# Residue-by-residue optimization of a helical minibinder against a DUF7278 domain

## The starting design

The target is a DUF7278 domain-containing protein from Enterococcus, and the chain used here may be one domain of it. All structures and outcomes below are computed, not measured, so whether any of these designs really binds is unknown.

Target sequence: MDLFEQVEWANWKKLKDPEKEELVHQLLMYFVPPTVEVGTIHLVNFELYGIKCRTFELEFDGELFVFIPGNSEAILGWDLGTEGLRSHELLGFDVADLEKNTFKTTLTNETILPVSKWLEEESQYDLTSLEGISGYINDHTTDLRKVAIPAMFVQKYALPAGTEFLGIFDTITGTFEGEVEQFSQYEEIICEQLFPKLSAEQSFAWTFPKSLLVENECYLEFLPESDYYFVYSHNHFTHEELKHAVKRQGFDLLSEDQWEFAVGGGTRRLFRWGNELLIQDNQSGRQIKSKMDGANMFGLVIDTQQNHFELTNDSAKSKLINQLAEKETVIEKMLPLSTYFCSNHMISADKKLSPKEYLYRKVIKIES

The binder is an 80-residue minibinder built from short helices. Structure prediction finds no placement of the starting design on the target that can be trusted, so it has no reliable contacts to describe.

Starting design: SLERLASRFFKLMDSDDIDWRRVRAIVHRLKRRLESASDEEIERVLRRLRGHDNPDAAIVISAMAKSNPGVARIYERILR

Each mutant below is compared with the parent, meaning the best design so far. Its swaps are carried forward only if it becomes the new parent.

## Helix 2 and its neighbours

The first mutant changes arginine 24 to lysine and lysine 31 to arginine, both on helix 2, and valine 60 to tyrosine on helix 4. It is a poorer predicted binder than the starting design, which remains the parent. Neither version settles reliably on the target, so contacts cannot explain the result. The two helix 2 swaps keep their positive charge, while the third puts a bulky aromatic ring in place of a small greasy side chain.

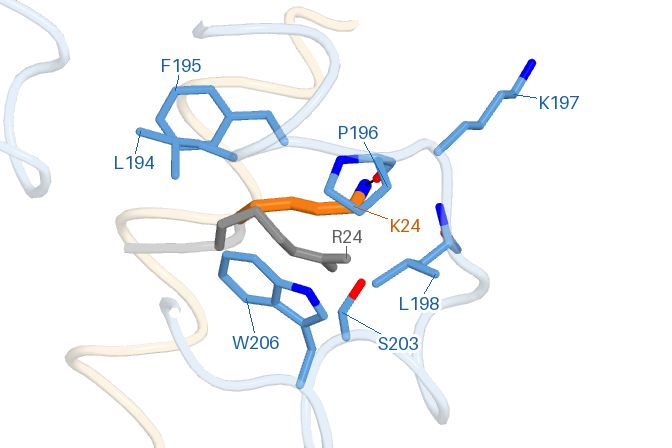
Close-up of arginine 24 to lysine, old side chain gray and new one orange, with the target's Leu194, Phe195, Pro196, Lys197, Leu198, Ser203 and Trp206 in blue. In every panel, a dashed line is a polar contact in that particular model; only those that persist from model to model count as bonds in the text.

The next mutant combines histidine 28 to phenylalanine and leucine 30 to arginine on helix 2 with valine 60 to proline on helix 4. This too is a poorer predicted binder, and the parent is unchanged. Again no trustworthy placement exists before or after. Proline fits badly inside a helix, which may contribute, but the three swaps cannot be separated.

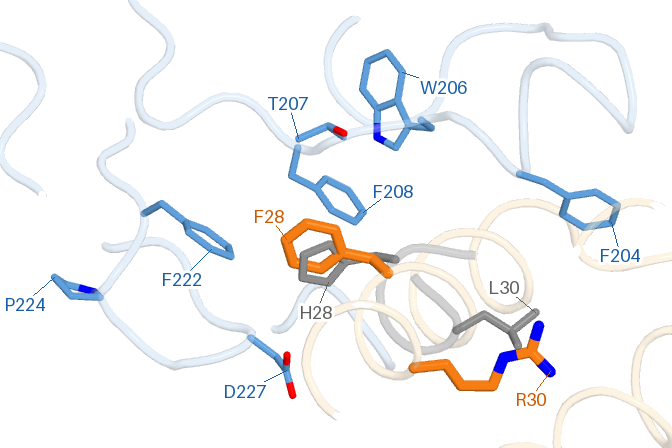
Close-up of histidine 28 to phenylalanine and leucine 30 to arginine, with the target's Phe204, Trp206, Thr207, Phe208, Phe222, Pro224 and Asp227.

Two neighbours on helix 2 change next: arginine 24 to tyrosine and alanine 25 to leucine. The parent is the better predicted binder and stays in place. Both swaps add greasy bulk, and the first also removes a positive charge, but without a dependable pose the cause remains open.

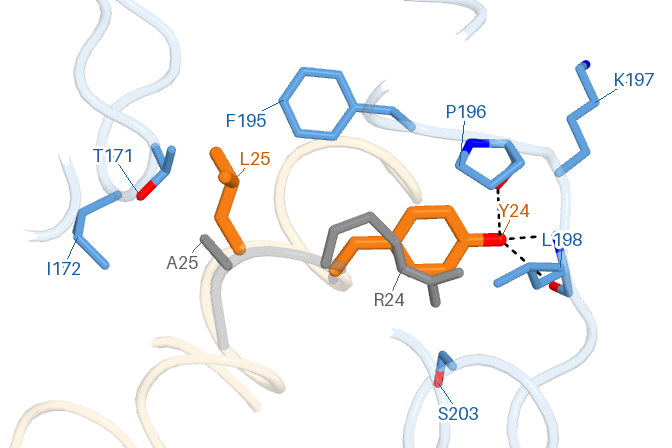
Close-up of arginine 24 to tyrosine and alanine 25 to leucine, with the target's Thr171, Ile172, Phe195, Pro196, Lys197, Leu198 and Ser203.

Another helix 2 mutant carries tryptophan 20 to tyrosine, valine 27 to phenylalanine and arginine 29 to isoleucine. As a predicted binder it is poorer than the parent, so none of these swaps is kept. The changes trim one aromatic side chain, enlarge a greasy one and delete a charge. With neither version reliably placed, nothing shows which of them matters.

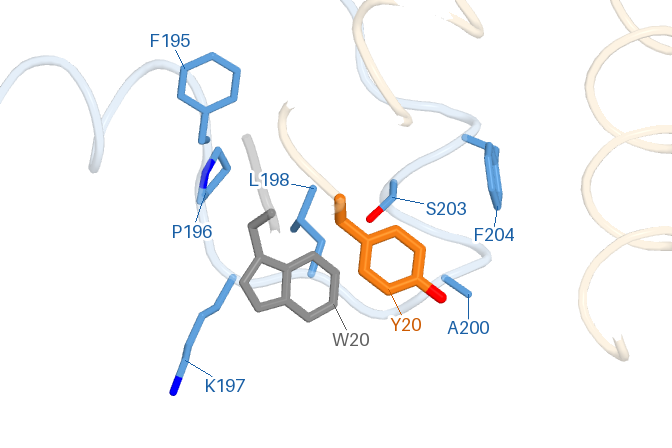
Close-up of tryptophan 20 to tyrosine, with the target's Phe195, Pro196, Lys197, Leu198, Ala200, Ser203 and Phe204.

## Helix 1 and helix 4

Here phenylalanine 9 on helix 1 becomes leucine, and methionine 64 on helix 4 becomes glutamine. The mutant is a far better predicted binder and becomes the parent with both swaps. It also has a confident placement. Leu9 makes no lasting contact with the target, whereas the side chain of Gln64 hydrogen-bonds to the backbone of the target's Phe204. A polar amide suits such a bond better than methionine does, which may help, though the pair was not tested apart.

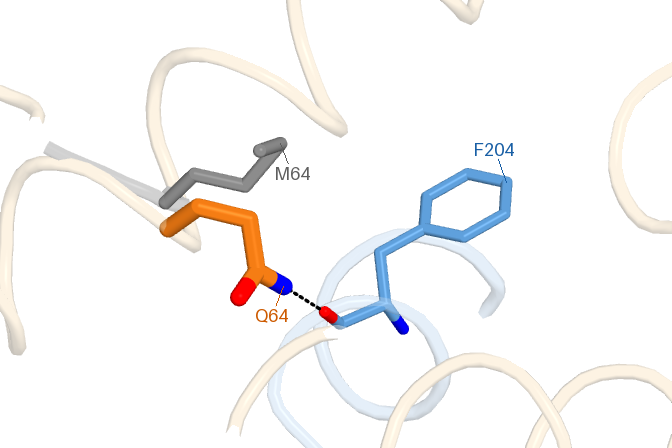
Close-up of methionine 64 to glutamine, the old binder laid onto the new pose, with the target's Phe204.

## The middle of helix 2

This mutant has serine 15 to alanine in a loop, plus arginine 24 to methionine and histidine 28 to alanine on helix 2. It is a better predicted binder, and all three swaps pass to the new parent. Residue 15 has no steady contact either way. Arg24 bonded to the target's Ser203 and to the backbone of its Pro196, and lay against Leu198, Ser203 and Trp206. Met24 gives up those bonds and rests on the target's Phe195, Pro196, Ser203 and Trp206. His28 touched the target's Thr207, Phe208 and Phe222 and bonded to the backbone of Phe208; Ala28 keeps only the contact with Phe208. An uncharged, flexible methionine probably suits this largely greasy patch, but the swaps arrived together.

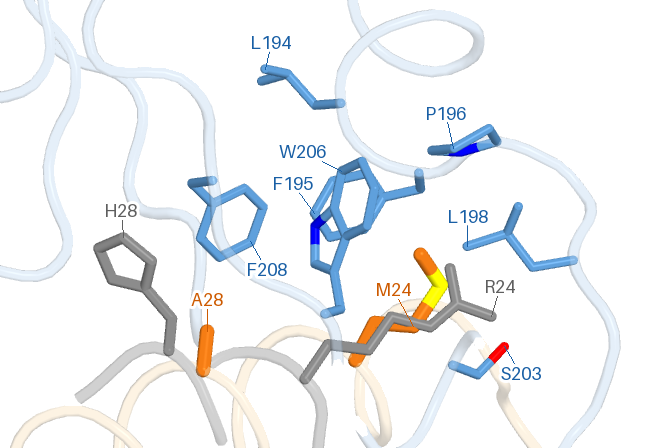
Close-up of arginine 24 to methionine and histidine 28 to alanine, with the target's Leu194, Phe195, Pro196, Leu198, Ser203, Trp206 and Phe208.

Next come tryptophan 20 to aspartate and alanine 28 to methionine, both on helix 2. The result is a much poorer predicted binder, and the parent holds. In the parent, Trp20 covers the target's Ala200, Ser203 and Phe204, and Ala28 sits against its Phe208. The mutant loses its reliable placement altogether. A small, charged aspartate is a likely culprit, since it cannot replace a large aromatic surface, though the methionine may share the blame.

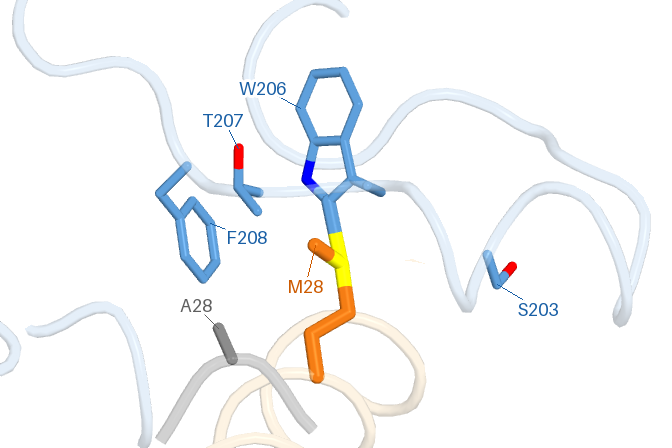
Close-up of alanine 28 to methionine, with the target's Ser203, Trp206, Thr207 and Phe208.

Three more helix 2 swaps follow: arginine 22 to asparagine, arginine 29 to alanine and lysine 31 to arginine. Together they give a poorer predicted binder, and the parent is kept. Arg22 bonds to the backbone of the target's Thr171 and Ile172; Asn22 keeps only Ile172. Arg29 lies on Ile172 and forms a salt bridge with the target's Asp227, while Ala29 only grazes both. Arg31 actually gains bonds, to the backbone of Phe204 and Trp206, and Arg33 picks up a salt bridge with Asp227. Losing the charge at position 29 may outweigh these gains.

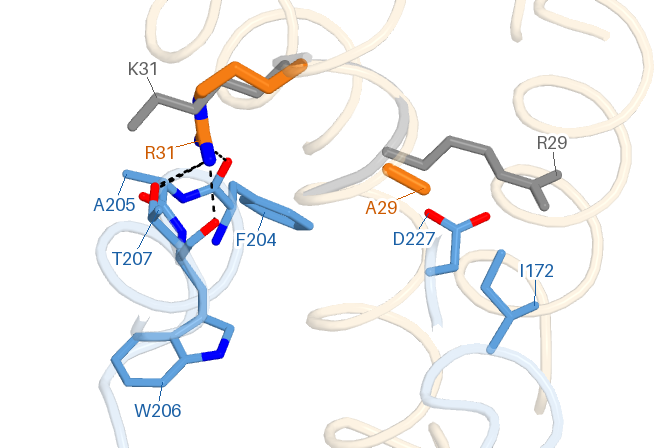
Close-up of lysine 31 to arginine and arginine 29 to alanine, with the target's Ile172, Phe204, Ala205, Trp206, Thr207 and Asp227.

## The face of helix 4

On helix 4, isoleucine 59 becomes serine, alanine 63 becomes histidine and lysine 66 becomes arginine. This is a much poorer predicted binder than the parent, which stays. Ile59 touches the target's Glu201 and Phe204, but Ser59 reaches only Phe204. Residue 63 keeps its contacts with Phe204 and Ala205. Lys66 forms a salt bridge with Glu201 that Arg66 does not, despite having the same charge, and Gln64 loses its bond to Phe204. Serine's smaller greasy surface may be part of the cause.

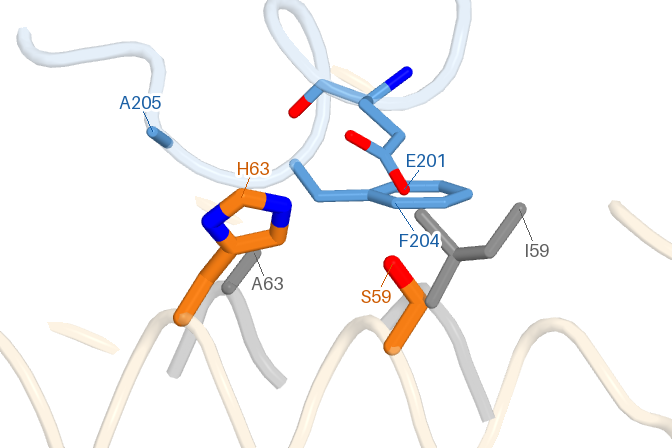
Close-up of alanine 63 to histidine and isoleucine 59 to serine, with the target's Glu201, Phe204 and Ala205.

## Helix 2 against the target's loops

The next pair on helix 2 is arginine 22 to tyrosine and lysine 31 to asparagine. The mutant falls far below the parent as a predicted binder and is dropped. The parent's Arg22 bonds to the backbone of the target's Thr171 and Ile172, and its Lys31 to Thr207 and the backbone of Ala205. After the swaps, no dependable placement remains. Both remove a positive charge, which may weaken this polar anchoring, but the pair does not show which loss counts.

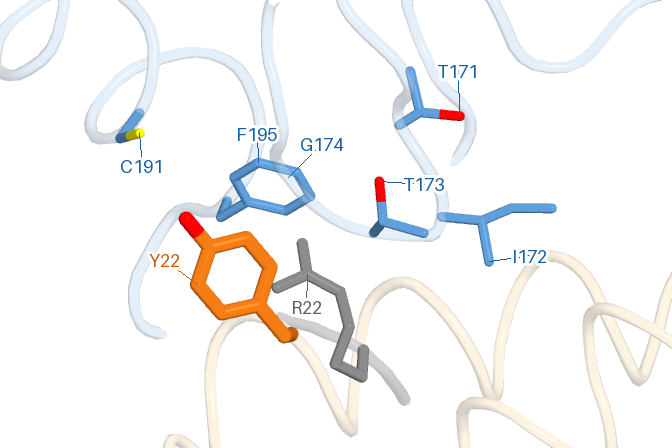
Close-up of arginine 22 to tyrosine, with the target's Thr171, Ile172, Thr173, Gly174, Cys191 and Phe195.

Now isoleucine 26 becomes valine and valine 27 becomes serine on helix 2, while glutamine 64 becomes phenylalanine on helix 4. The mutant is a better predicted binder, and the parent now includes all three swaps. Val26 merely brushes the target's Ile172, which Ile26 had touched more firmly. Val27 lay against Phe204 and Ala205; Ser27 instead bonds to the backbone of Phe204. Phe64 gives up glutamine's bond there and makes only slight contact. Lys31 gains bonds to the backbone of Phe204 and Trp206 but loses Thr207. Serine's hydroxyl offers a bond that valine cannot, a plausible but unisolated benefit.

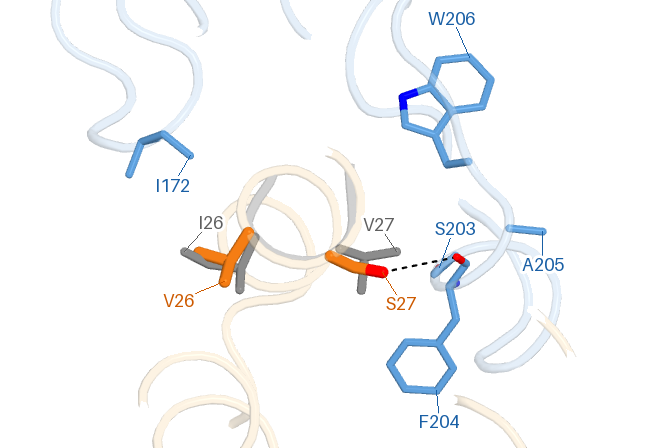
Close-up of valine 27 to serine and isoleucine 26 to valine, with the target's Ile172, Ser203, Phe204, Ala205 and Trp206.

Alanine 6 to leucine on helix 1 is then paired with lysine 31 to asparagine on helix 2. The mutant is about as good a predicted binder as the parent, and its swaps are not carried forward. Residue 6 has no steady contact in either form. Lys31 bonds to the backbone of the target's Phe204, Ala205 and Trp206; Asn31 keeps only Phe204. Ser27 also loses its bond, but Leu9 now rests on Phe204 and Ser62 bonds to Glu201. Such gains may offset the losses.

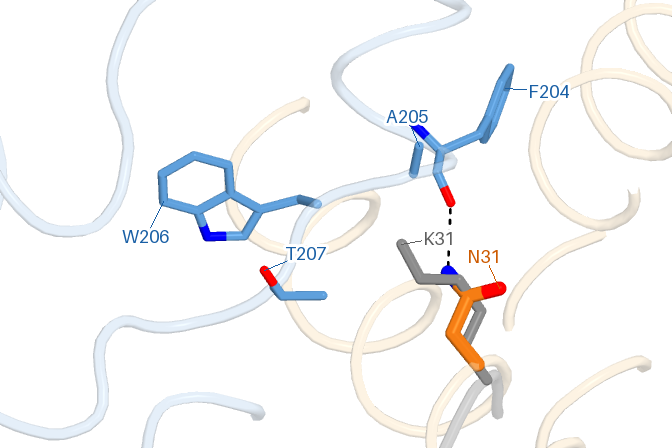
Close-up of lysine 31 to asparagine, with the target's Phe204, Ala205, Trp206 and Thr207.

## Residue 25 and its surroundings

This mutant joins alanine 25 to glycine on helix 2, valine 45 to alanine on helix 3 and isoleucine 59 to leucine on helix 4. It is a poorer predicted binder, and the parent remains. Ala25 sits against the target's Thr171, Ile172 and Phe208, where Gly25 makes only faint contact. Residue 45 does not steadily touch the target, and Leu59 keeps Phe204 but loses Glu201. Glycine's lack of a side chain may explain part of the drop.

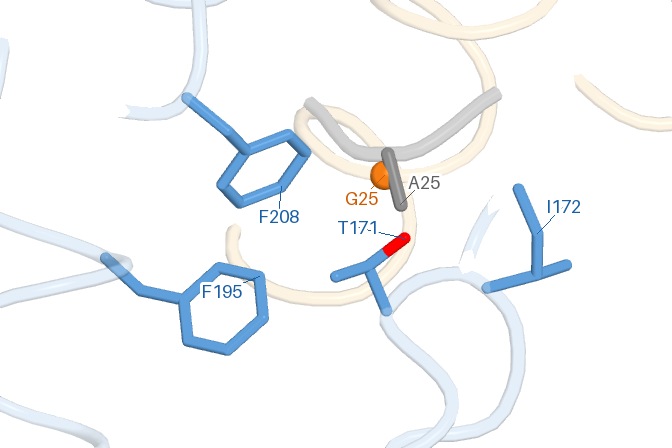
Close-up of alanine 25 to glycine, here alongside changes at residues 45 and 59, with the target's Thr171, Ile172, Phe195 and Phe208.

Alanine 25 to glycine returns, this time with arginine 8 to phenylalanine on helix 1. Once more the parent is the better predicted binder and is retained. Arg8 only skims the target's Ile172, and Phe8 has no lasting contact. Gly25 again weakens the contacts with Thr171, Ile172 and Phe208, and Ser27 loses its bond to Phe204. The missing methyl group remains a reasonable suspect, though glycine was never tried alone.

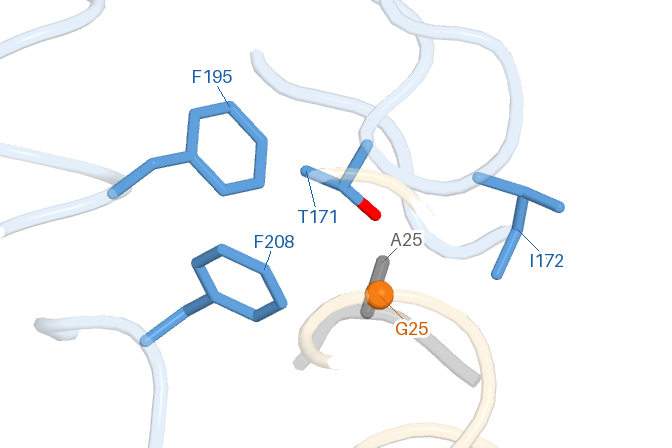
Close-up of alanine 25 to glycine, here alongside a change at residue 8, with the target's Thr171, Ile172, Phe195 and Phe208.

Arginine 21 to phenylalanine and lysine 31 to arginine on helix 2 now join valine 60 to glycine on helix 4. A poorer predicted binder results, leaving the parent as it was. Phe21 still touches the target's Phe195, as Arg21 does. Arg31 keeps its bonds to the backbone of Phe204 and Trp206 but loses the one to Ala205, resting on that residue instead. Val60 lies on Phe204, which Gly60 scarcely meets, and Lys66 loses its salt bridge with Glu201. Removing valine's greasy side chain may loosen this side.

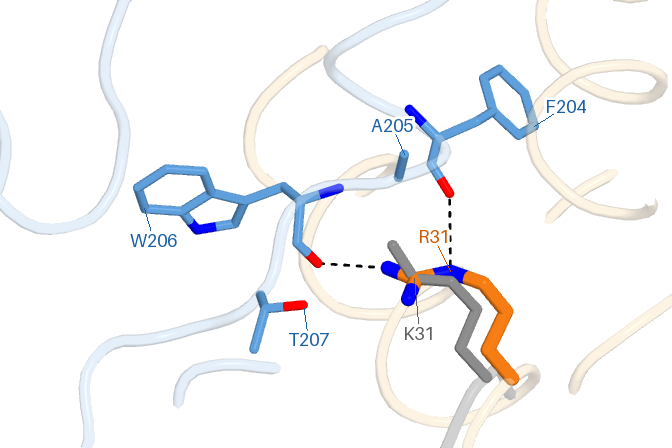
Close-up of lysine 31 to arginine, with the target's Phe204, Ala205, Trp206 and Thr207.

## Near the target's Phe208 and Asp227

Alanine 28 to glycine and arginine 32 to glutamine alter helix 2 once more. The mutant is a far poorer predicted binder, so the parent stands. Ala28 rests on the target's Phe208, while Arg32 covers Phe222 and Pro224 and forms a salt bridge with Asp227. The mutant has no reliable placement. Neutral glutamine cannot form that salt bridge, a likely but unisolated reason for the fall.

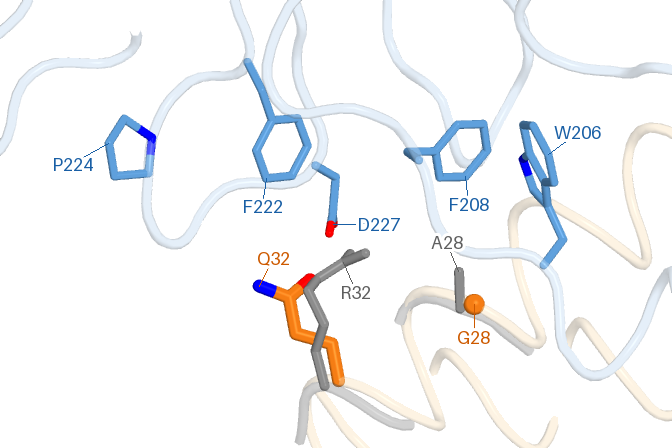
Close-up of arginine 32 to glutamine and alanine 28 to glycine, with the target's Trp206, Phe208, Phe222, Pro224 and Asp227.

## The overall best design

The best design is the parent that gained Val26, Ser27 and Phe64, on top of the earlier Leu9, Ala15, Met24 and Ala28. It is a far better predicted binder than the starting design, and its modelled interface is confident.

Final design: SLERLASRLFKLMDADDIDWRRVMAVSARLKRRLESASDEEIERVLRRLRGHDNPDAAIVISAFAKSNPGVARIYERILR

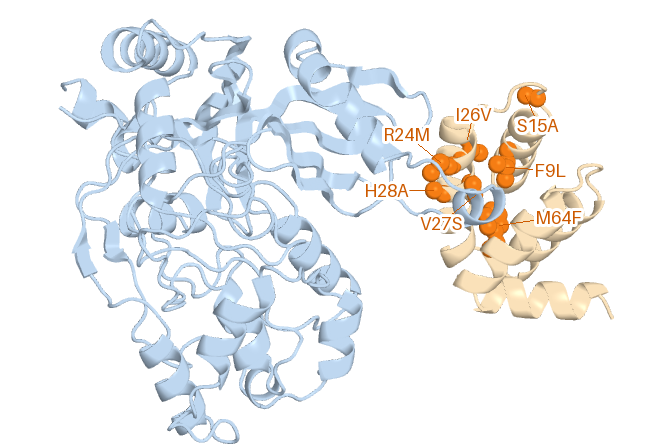
The whole final complex, with the target pale blue, the binder pale orange, and the side chains that differ from the starting design as orange spheres.

## What this target wants from a binder

The predictions favor a helix 2 that is greasy at its center and positively charged toward the target's Asp227. A large aromatic side chain at position 20 covers the target's Ala200, Ser203 and Phe204; both tyrosine and aspartate came with poorer predictions there. Position 24 appears to suit methionine, which lies along Phe195, Pro196 and Trp206. Positions 25 and 28 seem to want alanine: mutants with glycine or something larger there all fared worse than their parents, although always with other swaps.

Arginines at 29 and 32 are worth keeping for their predicted salt bridges with Asp227. Arg22 also looks useful from the losses seen when it changes, but it has no listed contact in the final design, so its role is less certain. Position 31 is more forgiving: lysine bonds well to the loop backbone, yet asparagine alongside leucine 6 cost almost nothing.

On helix 4, the predictions favor isoleucine at 59 and valine at 60 against the target's Phe204, with lysine at 66 facing Glu201. Position 64 accepts glutamine or phenylalanine, so no single contact there seems essential. What to avoid is charge in place of Trp20, loss of charge near Asp227, and glycine or proline at the helix positions that meet the target. Because most swaps were tested in groups, these remain preferences rather than proven rules.